The target is a DUF2281 domain-containing protein from Actinomycetes.

Target sequence: MTAQRQTWLVSLDLPIEAPTPAEAVAQFWDYLRELGPDELPAFVSPVEDELAMQAYVGGEQHDLDPEDDD

Starting minibinder sequence: SRKLLTKLFGVLTHILRNLQVMGLGEEVRRVDRLRYVVWKSMKDPERSPYSDREVKRMIREARRTYRALRPLAKAAKAAQEAAAHQ

All structures and binding outcomes here are computational predictions, and none has been measured.

Is the binder substitution K56N predicted to enhance affinity, reduce it or leave it unchanged?

It is predicted to be neutral. Neither lysine nor asparagine at this helix 3 position keeps a steady contact with the target, which probably explains the tolerance. The starting design remains the template, the best design so far and the one on which each candidate is built.

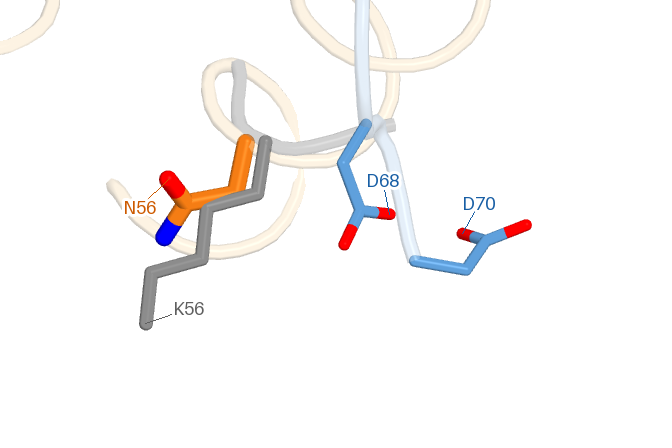
Binder K56N is shown with target D68 and D70, with the old side chain in gray, the new one in orange and target residues in blue. Only one of the repeated predictions is pictured each time, with dashes for its possible hydrogen bonds; the text counts only contacts that most of the models share.

Would the Y66F candidate be expected to bind better or worse than the template?

Neither; predicted binding is about the same. On helix 3, tyrosine only grazes target L64, while phenylalanine rests against target P66. The hydroxyl seems dispensable, but removing it brings no advantage, so the template keeps Y66.

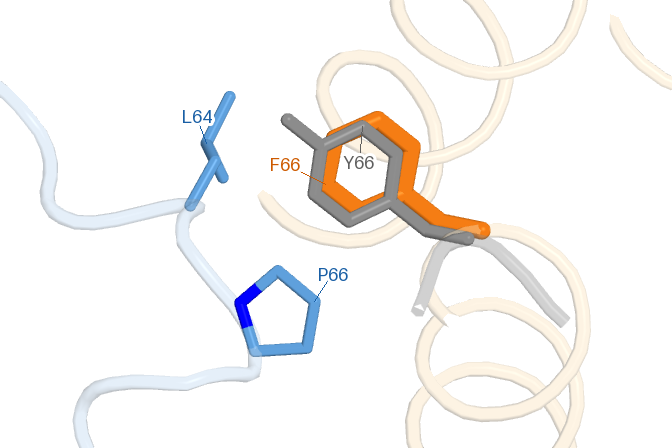
Binder Y66F is shown with target L64 and P66.

Is predicted binding preserved, improved or reduced following W39L?

It is predicted to improve. Tryptophan on helix 2 touches target L14, P15, Y31, L35 and L40, whereas leucine keeps only L14 and Y31. Helix 1, however, gains contacts: binder R2 forms a salt bridge with target E39, and binder T6 hydrogen-bonds to that residue's backbone and meets target P41. Although some other contacts lapse, the smaller side chain may let the binder settle more comfortably. W39L is carried forward.

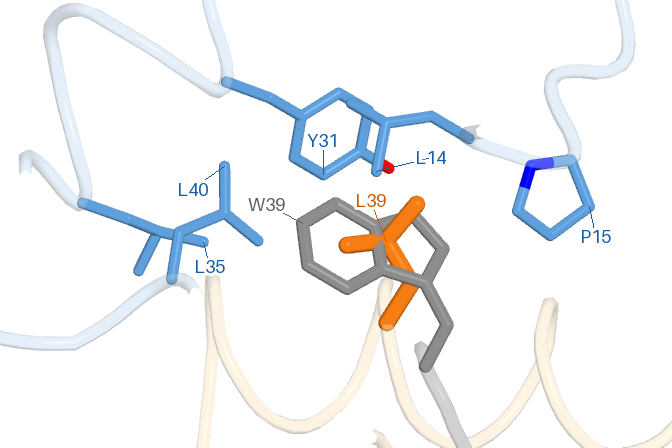
Binder W39L is shown with target L14, P15, Y31, L35 and L40.

Would the Y66W candidate be expected to bind less well than the template?

No, comparable binding is predicted. Tyrosine now lies against target L64, and tryptophan extends that contact to target D65, while binder R63 loses touch with target P66. The larger ring offers no net gain and is not kept.

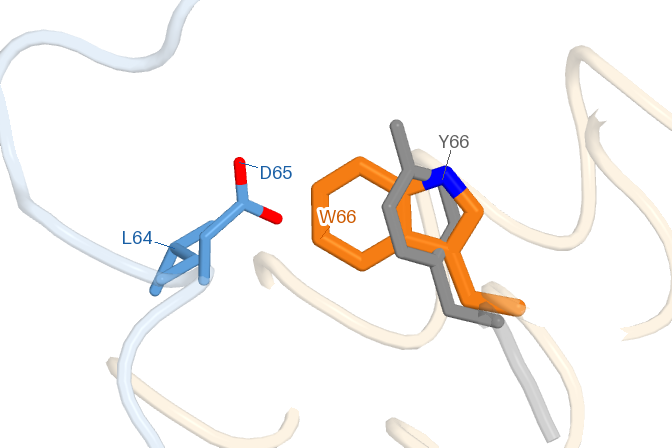
Binder Y66W is shown with target L64 and D65.

Would K43R hurt the binder's predicted grip on the target?

No, binding is expected to hold steady. At this helix 2 position, lysine and arginine both lean on target Y31 and E34 and form a salt bridge with E34. Each offers a long chain with a positive tip, so they appear interchangeable. The template keeps lysine.

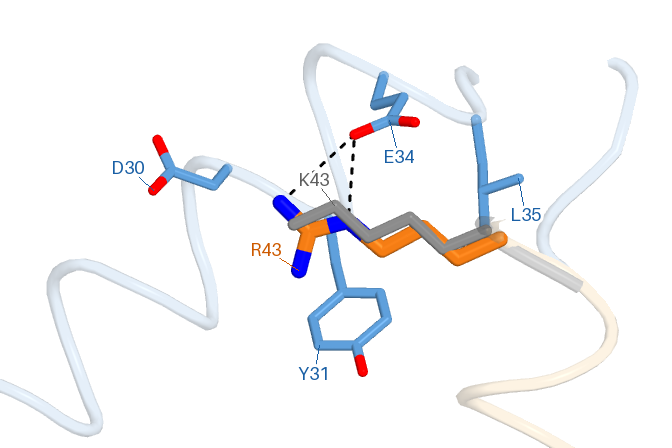
Binder K43R is shown with target D30, Y31, E34 and L35.

How is A73Y categorised in the predictions: affinity-enhancing, affinity-reducing or affinity-neutral?

It is predicted to reduce affinity. Alanine and tyrosine on helix 3 both touch target L51, but with tyrosine, binder R17 and V21 lose contact with target E50, and binder K77 switches its salt bridge from target E50 to D49. The bulky ring may disturb the fit against this loop. Alanine stays.

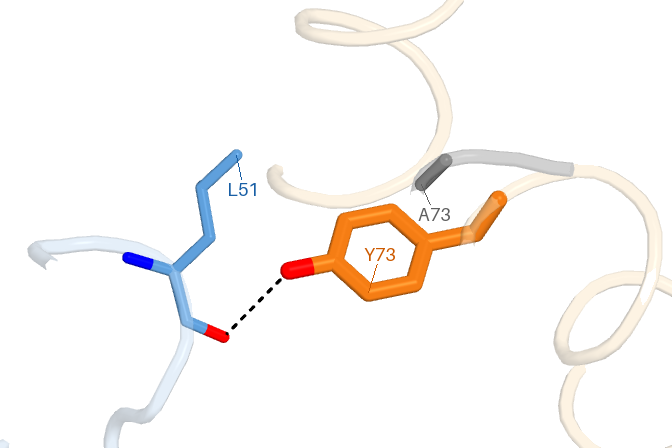
Binder A73Y is shown with target L51.

Would the R17V candidate be expected to bind better or worse than the template?

It is predicted to bind better. Arginine on helix 1 forms a salt bridge with target D13 and lies against target E50 and M53. Valine gives up the bridge but keeps the other contacts, while target P15 trades binder F9 for binder D32 as a partner. A compact nonpolar group may suit the methionine's surroundings better than a flexible charged one, whose salt bridge must compete with water. R17V joins W39L in the template.

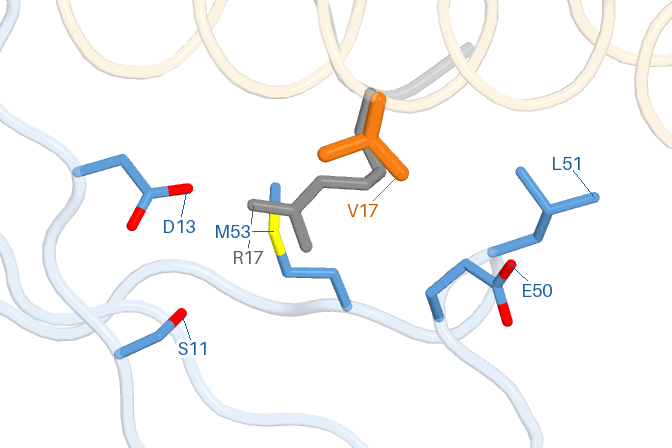
Binder R17V is shown with target S11, D13, E50, L51 and M53.

Is predicted binding preserved, improved or reduced following L39Y?

Predicted binding is greatly reduced. Tyrosine reaches target L14 and Y31 just as leucine does, but binder T6 loses its hydrogen bond to the backbone of target E39, and binder M42 leaves target L35. That hydrogen bond is also absent with tryptophan, suggesting that an aromatic ring here interferes with how the binder sits. Leucine is retained.

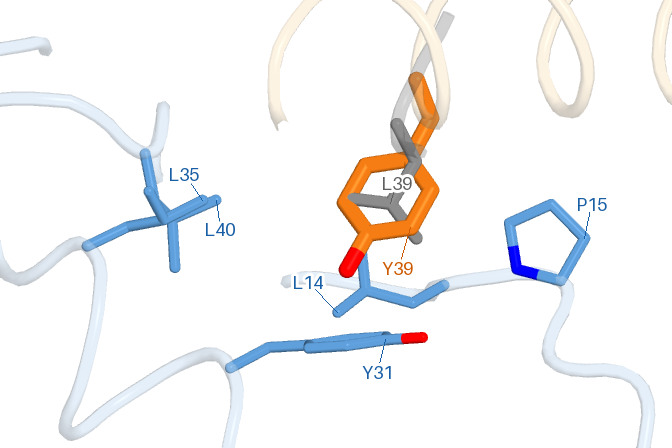
Binder L39Y is shown with target L14, P15, Y31, L35 and L40.

Would the K7E candidate be expected to bind less well than the template?

Yes, weaker binding is predicted. Lysine on helix 1 only brushes target H62, and glutamate makes fuller contact with it, so the contacts do not explain the decline. One possibility is that reversing a positive charge is unfavorable against such an acidic target. The template keeps K7.

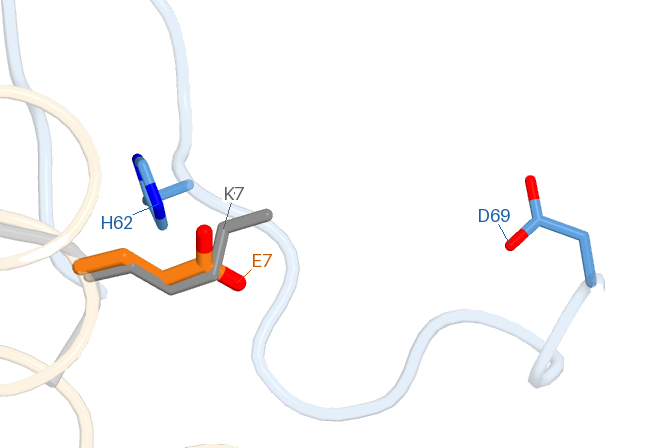
Binder K7E is shown with target H62 and D69.

Would K40P hurt the binder's predicted grip on the target?

Yes, it is predicted to weaken binding severely. Lysine makes only glancing contact with target Y31, but with proline the binder cannot be placed reliably on the target at all. Proline lacks the backbone hydrogen needed for helical hydrogen bonding, so distortion of helix 2 is the likely cause. The candidate is set aside.

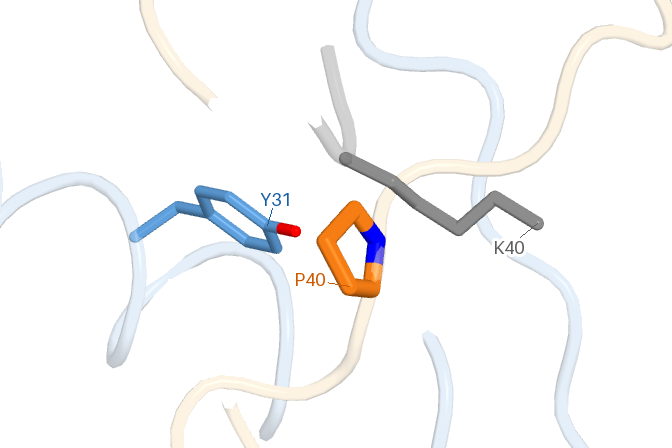
Binder K40P is shown with target Y31.

On the template that now carries V17, is K43R predicted to enhance affinity, reduce it or leave it unchanged?

The prediction is again neutral. Arginine reproduces lysine's contacts with target Y31 and E34, including the salt bridge, and the template is unchanged.

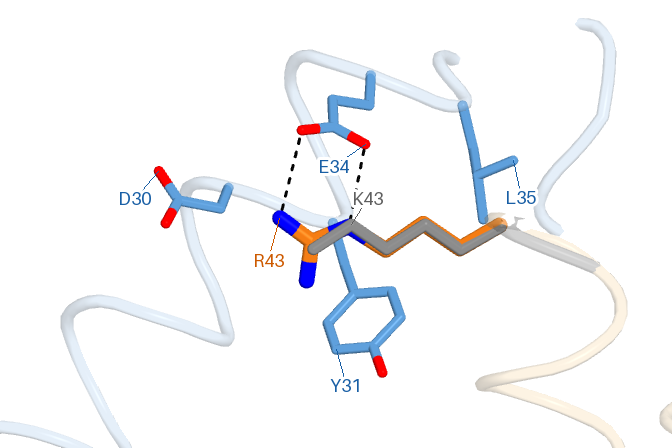
Binder K43R is shown with target D30, Y31, E34 and L35.

Would the L39E candidate be expected to bind better or worse than the template?

It is predicted to bind far worse. Glutamate hydrogen-bonds to target Y31 and touches target P15, but gives up leucine's contact with target L14. Binder M42 also parts from target L35. The new bond probably cannot repay the cost of putting a charge into a largely nonpolar patch, so leucine stays.

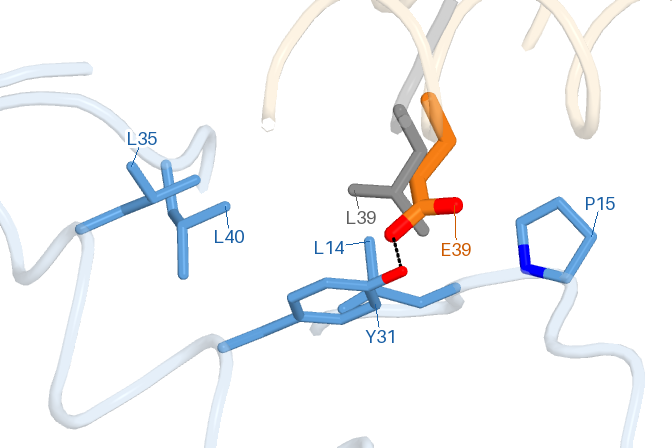
Binder L39E is shown with target L14, P15, Y31, L35 and L40.

Is predicted binding preserved, improved or reduced following A73I?

Predicted binding falls sharply. Isoleucine still meets target L51, but binder K77 loses both its own contact with L51 and its salt bridge to target E50. Taken with A73Y, this suggests there is little room beyond a methyl group, and branching close to the backbone may be especially awkward. The template keeps A73.

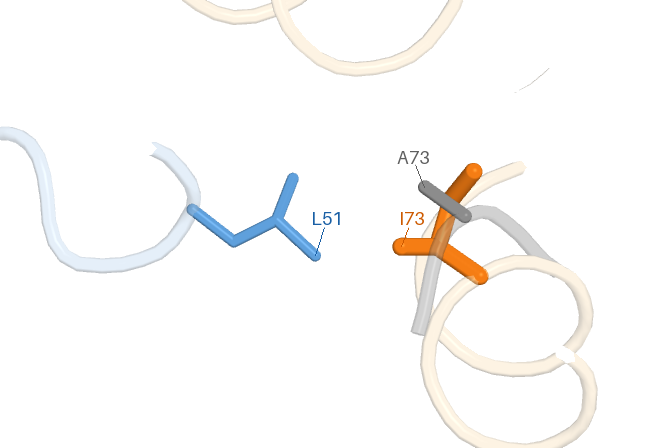
Binder A73I is shown with target L51.

Would the L4V candidate be predicted to bind less well than the template?

Yes, binding is expected to weaken. Neither residue stays in contact with the target, so the effect appears indirect; among other shifts, binder K43 loses its salt bridge to target E34. Valine favors helices less than leucine and may support helix 1 less well. Leucine is kept.

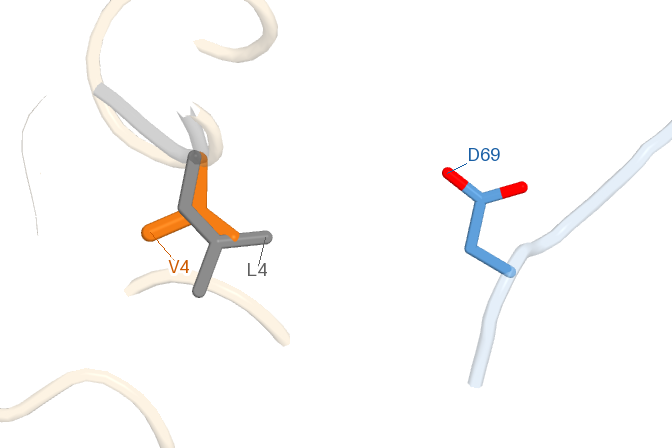
Binder L4V is shown with target D69.

Would H14M hurt the binder's predicted grip on the target?

Yes, the modelled grip weakens. Histidine on helix 1 spans target M53 and L64, while methionine reaches only M53. A rigid ring may bridge those side chains better than a flexible chain does. H14 remains in the template.

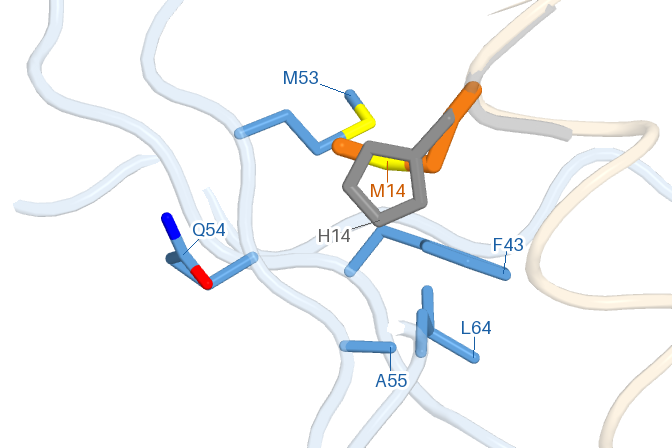
Binder H14M is shown with target F43, M53, Q54, A55 and L64.

How is Y36N categorised in the predictions: affinity-enhancing, affinity-reducing or affinity-neutral?

It is computed to be neutral. Tyrosine on helix 2 covers target P15, I16 and E17. Asparagine loses I16 but hydrogen-bonds to the backbone of P15, and binder K40 gains a salt bridge with target E17. These polar gains may offset the lost ring. The template keeps tyrosine.

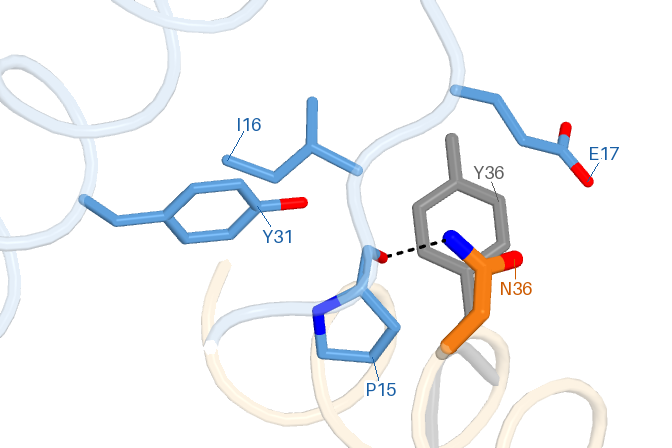
Binder Y36N is shown with target P15, I16, E17 and Y31.

Would the K74M candidate be expected to bind better or worse than the template?

Neither; the predictions are similar. Methionine on helix 3 settles against target L51, which lysine hardly reaches. Binder V21, A73 and K77 already touch that leucine, so further coverage may add little. The substitution is not adopted.

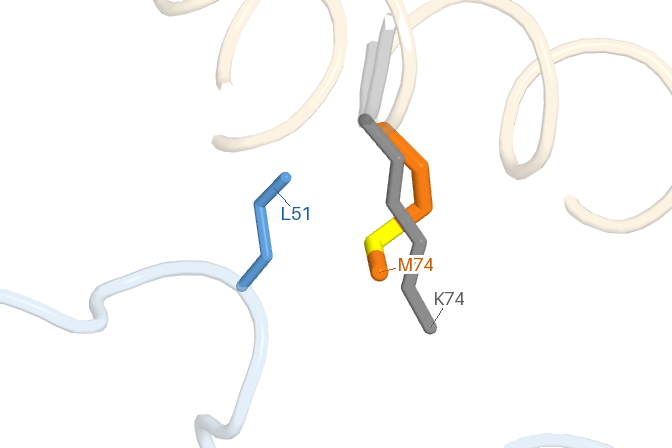
Binder K74M is shown with target L51.

Is predicted binding preserved, improved or reduced following G10I?

Predicted binding improves. Glycine on helix 1 scarcely meets target F43, whereas isoleucine nestles against target P41, F43, A55 and H62. It probably fills a mostly nonpolar space that glycine leaves empty, and it may also steady the helix. G10I is carried into the template.

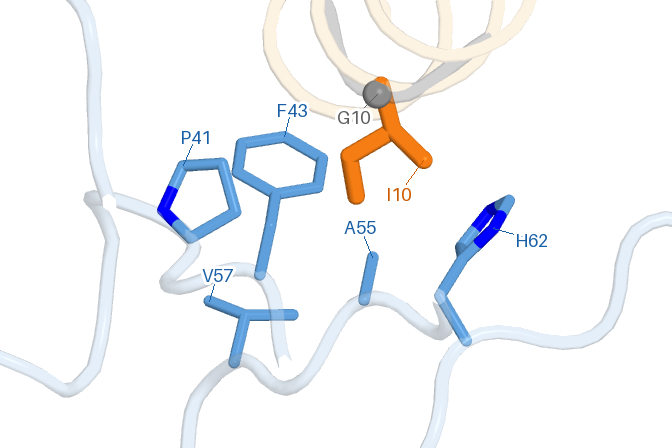
Binder G10I is shown with target P41, F43, A55, V57 and H62.

Would the K43I candidate be expected to bind less well than the template?

Yes, weaker binding is predicted. In this template, lysine touches target Y31 and E34, though without the salt bridge. Isoleucine keeps Y31 but trades E34 for target L35, which binder M42 no longer touches. Since arginine is tolerated, length and positive charge near target E34 may both matter. Lysine stays.

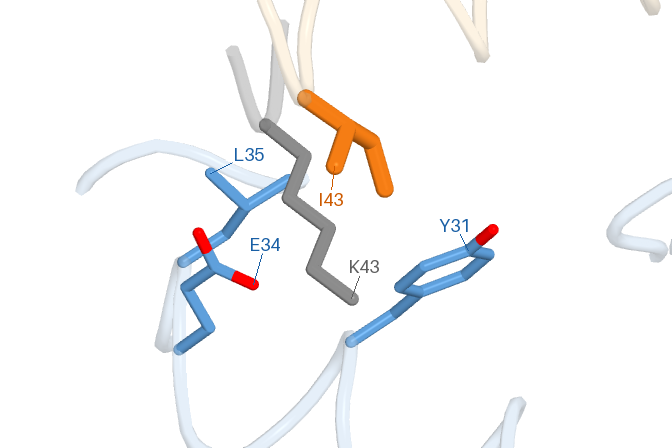
Binder K43I is shown with target Y31, E34 and L35.

Which design ranks highest overall?

The design carrying W39L, R17V and G10I does. It is predicted to bind far better than the starting design, and its interface is modelled with confidence.

Final sequence: SRKLLTKLFIVLTHILVNLQVMGLGEEVRRVDRLRYVVLKSMKDPERSPYSDREVKRMIREARRTYRALRPLAKAAKAAQEAAAHQ

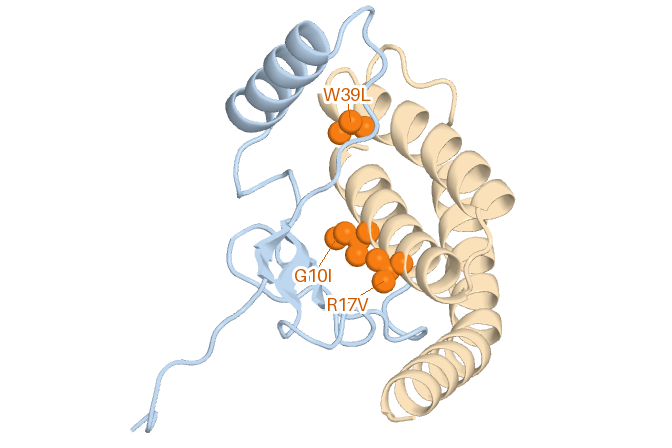
The final complex is shown with the target in pale blue, the binder in pale orange and the side chains from G10I, R17V and W39L as orange spheres.

What does this target want from a binder?

The predictions favor nonpolar side chains sized to their sites. On binder helix 1, F9, I10 and T13 gather around target F43, with isoleucine preferred to glycine at position 10. The ring of binder H14 spans target M53 and L64, and compact V17 is preferred to arginine beside target E50 and M53. Binder R2 and T6 add a salt bridge and a backbone hydrogen bond with target E39.

On helix 2, the predictions favor leucine at position 39, against target L14 and Y31, and a long positive side chain at position 43, beside target Y31 and E34. On helix 3, they favor a small A73 against target L51, which appears to leave binder K77 free to pair with target E50. Binder positions 36, 56, 66 and 74 tolerate the substitutions tried.

The predictions argue against aromatic or acidic residues at binder position 39, bulk at 73, glutamate at 7, methionine at 14 and isoleucine at 43. They also disfavor proline at 40 and valine at 4, which suggests that sound helices matter even where a side chain has little contact with the target.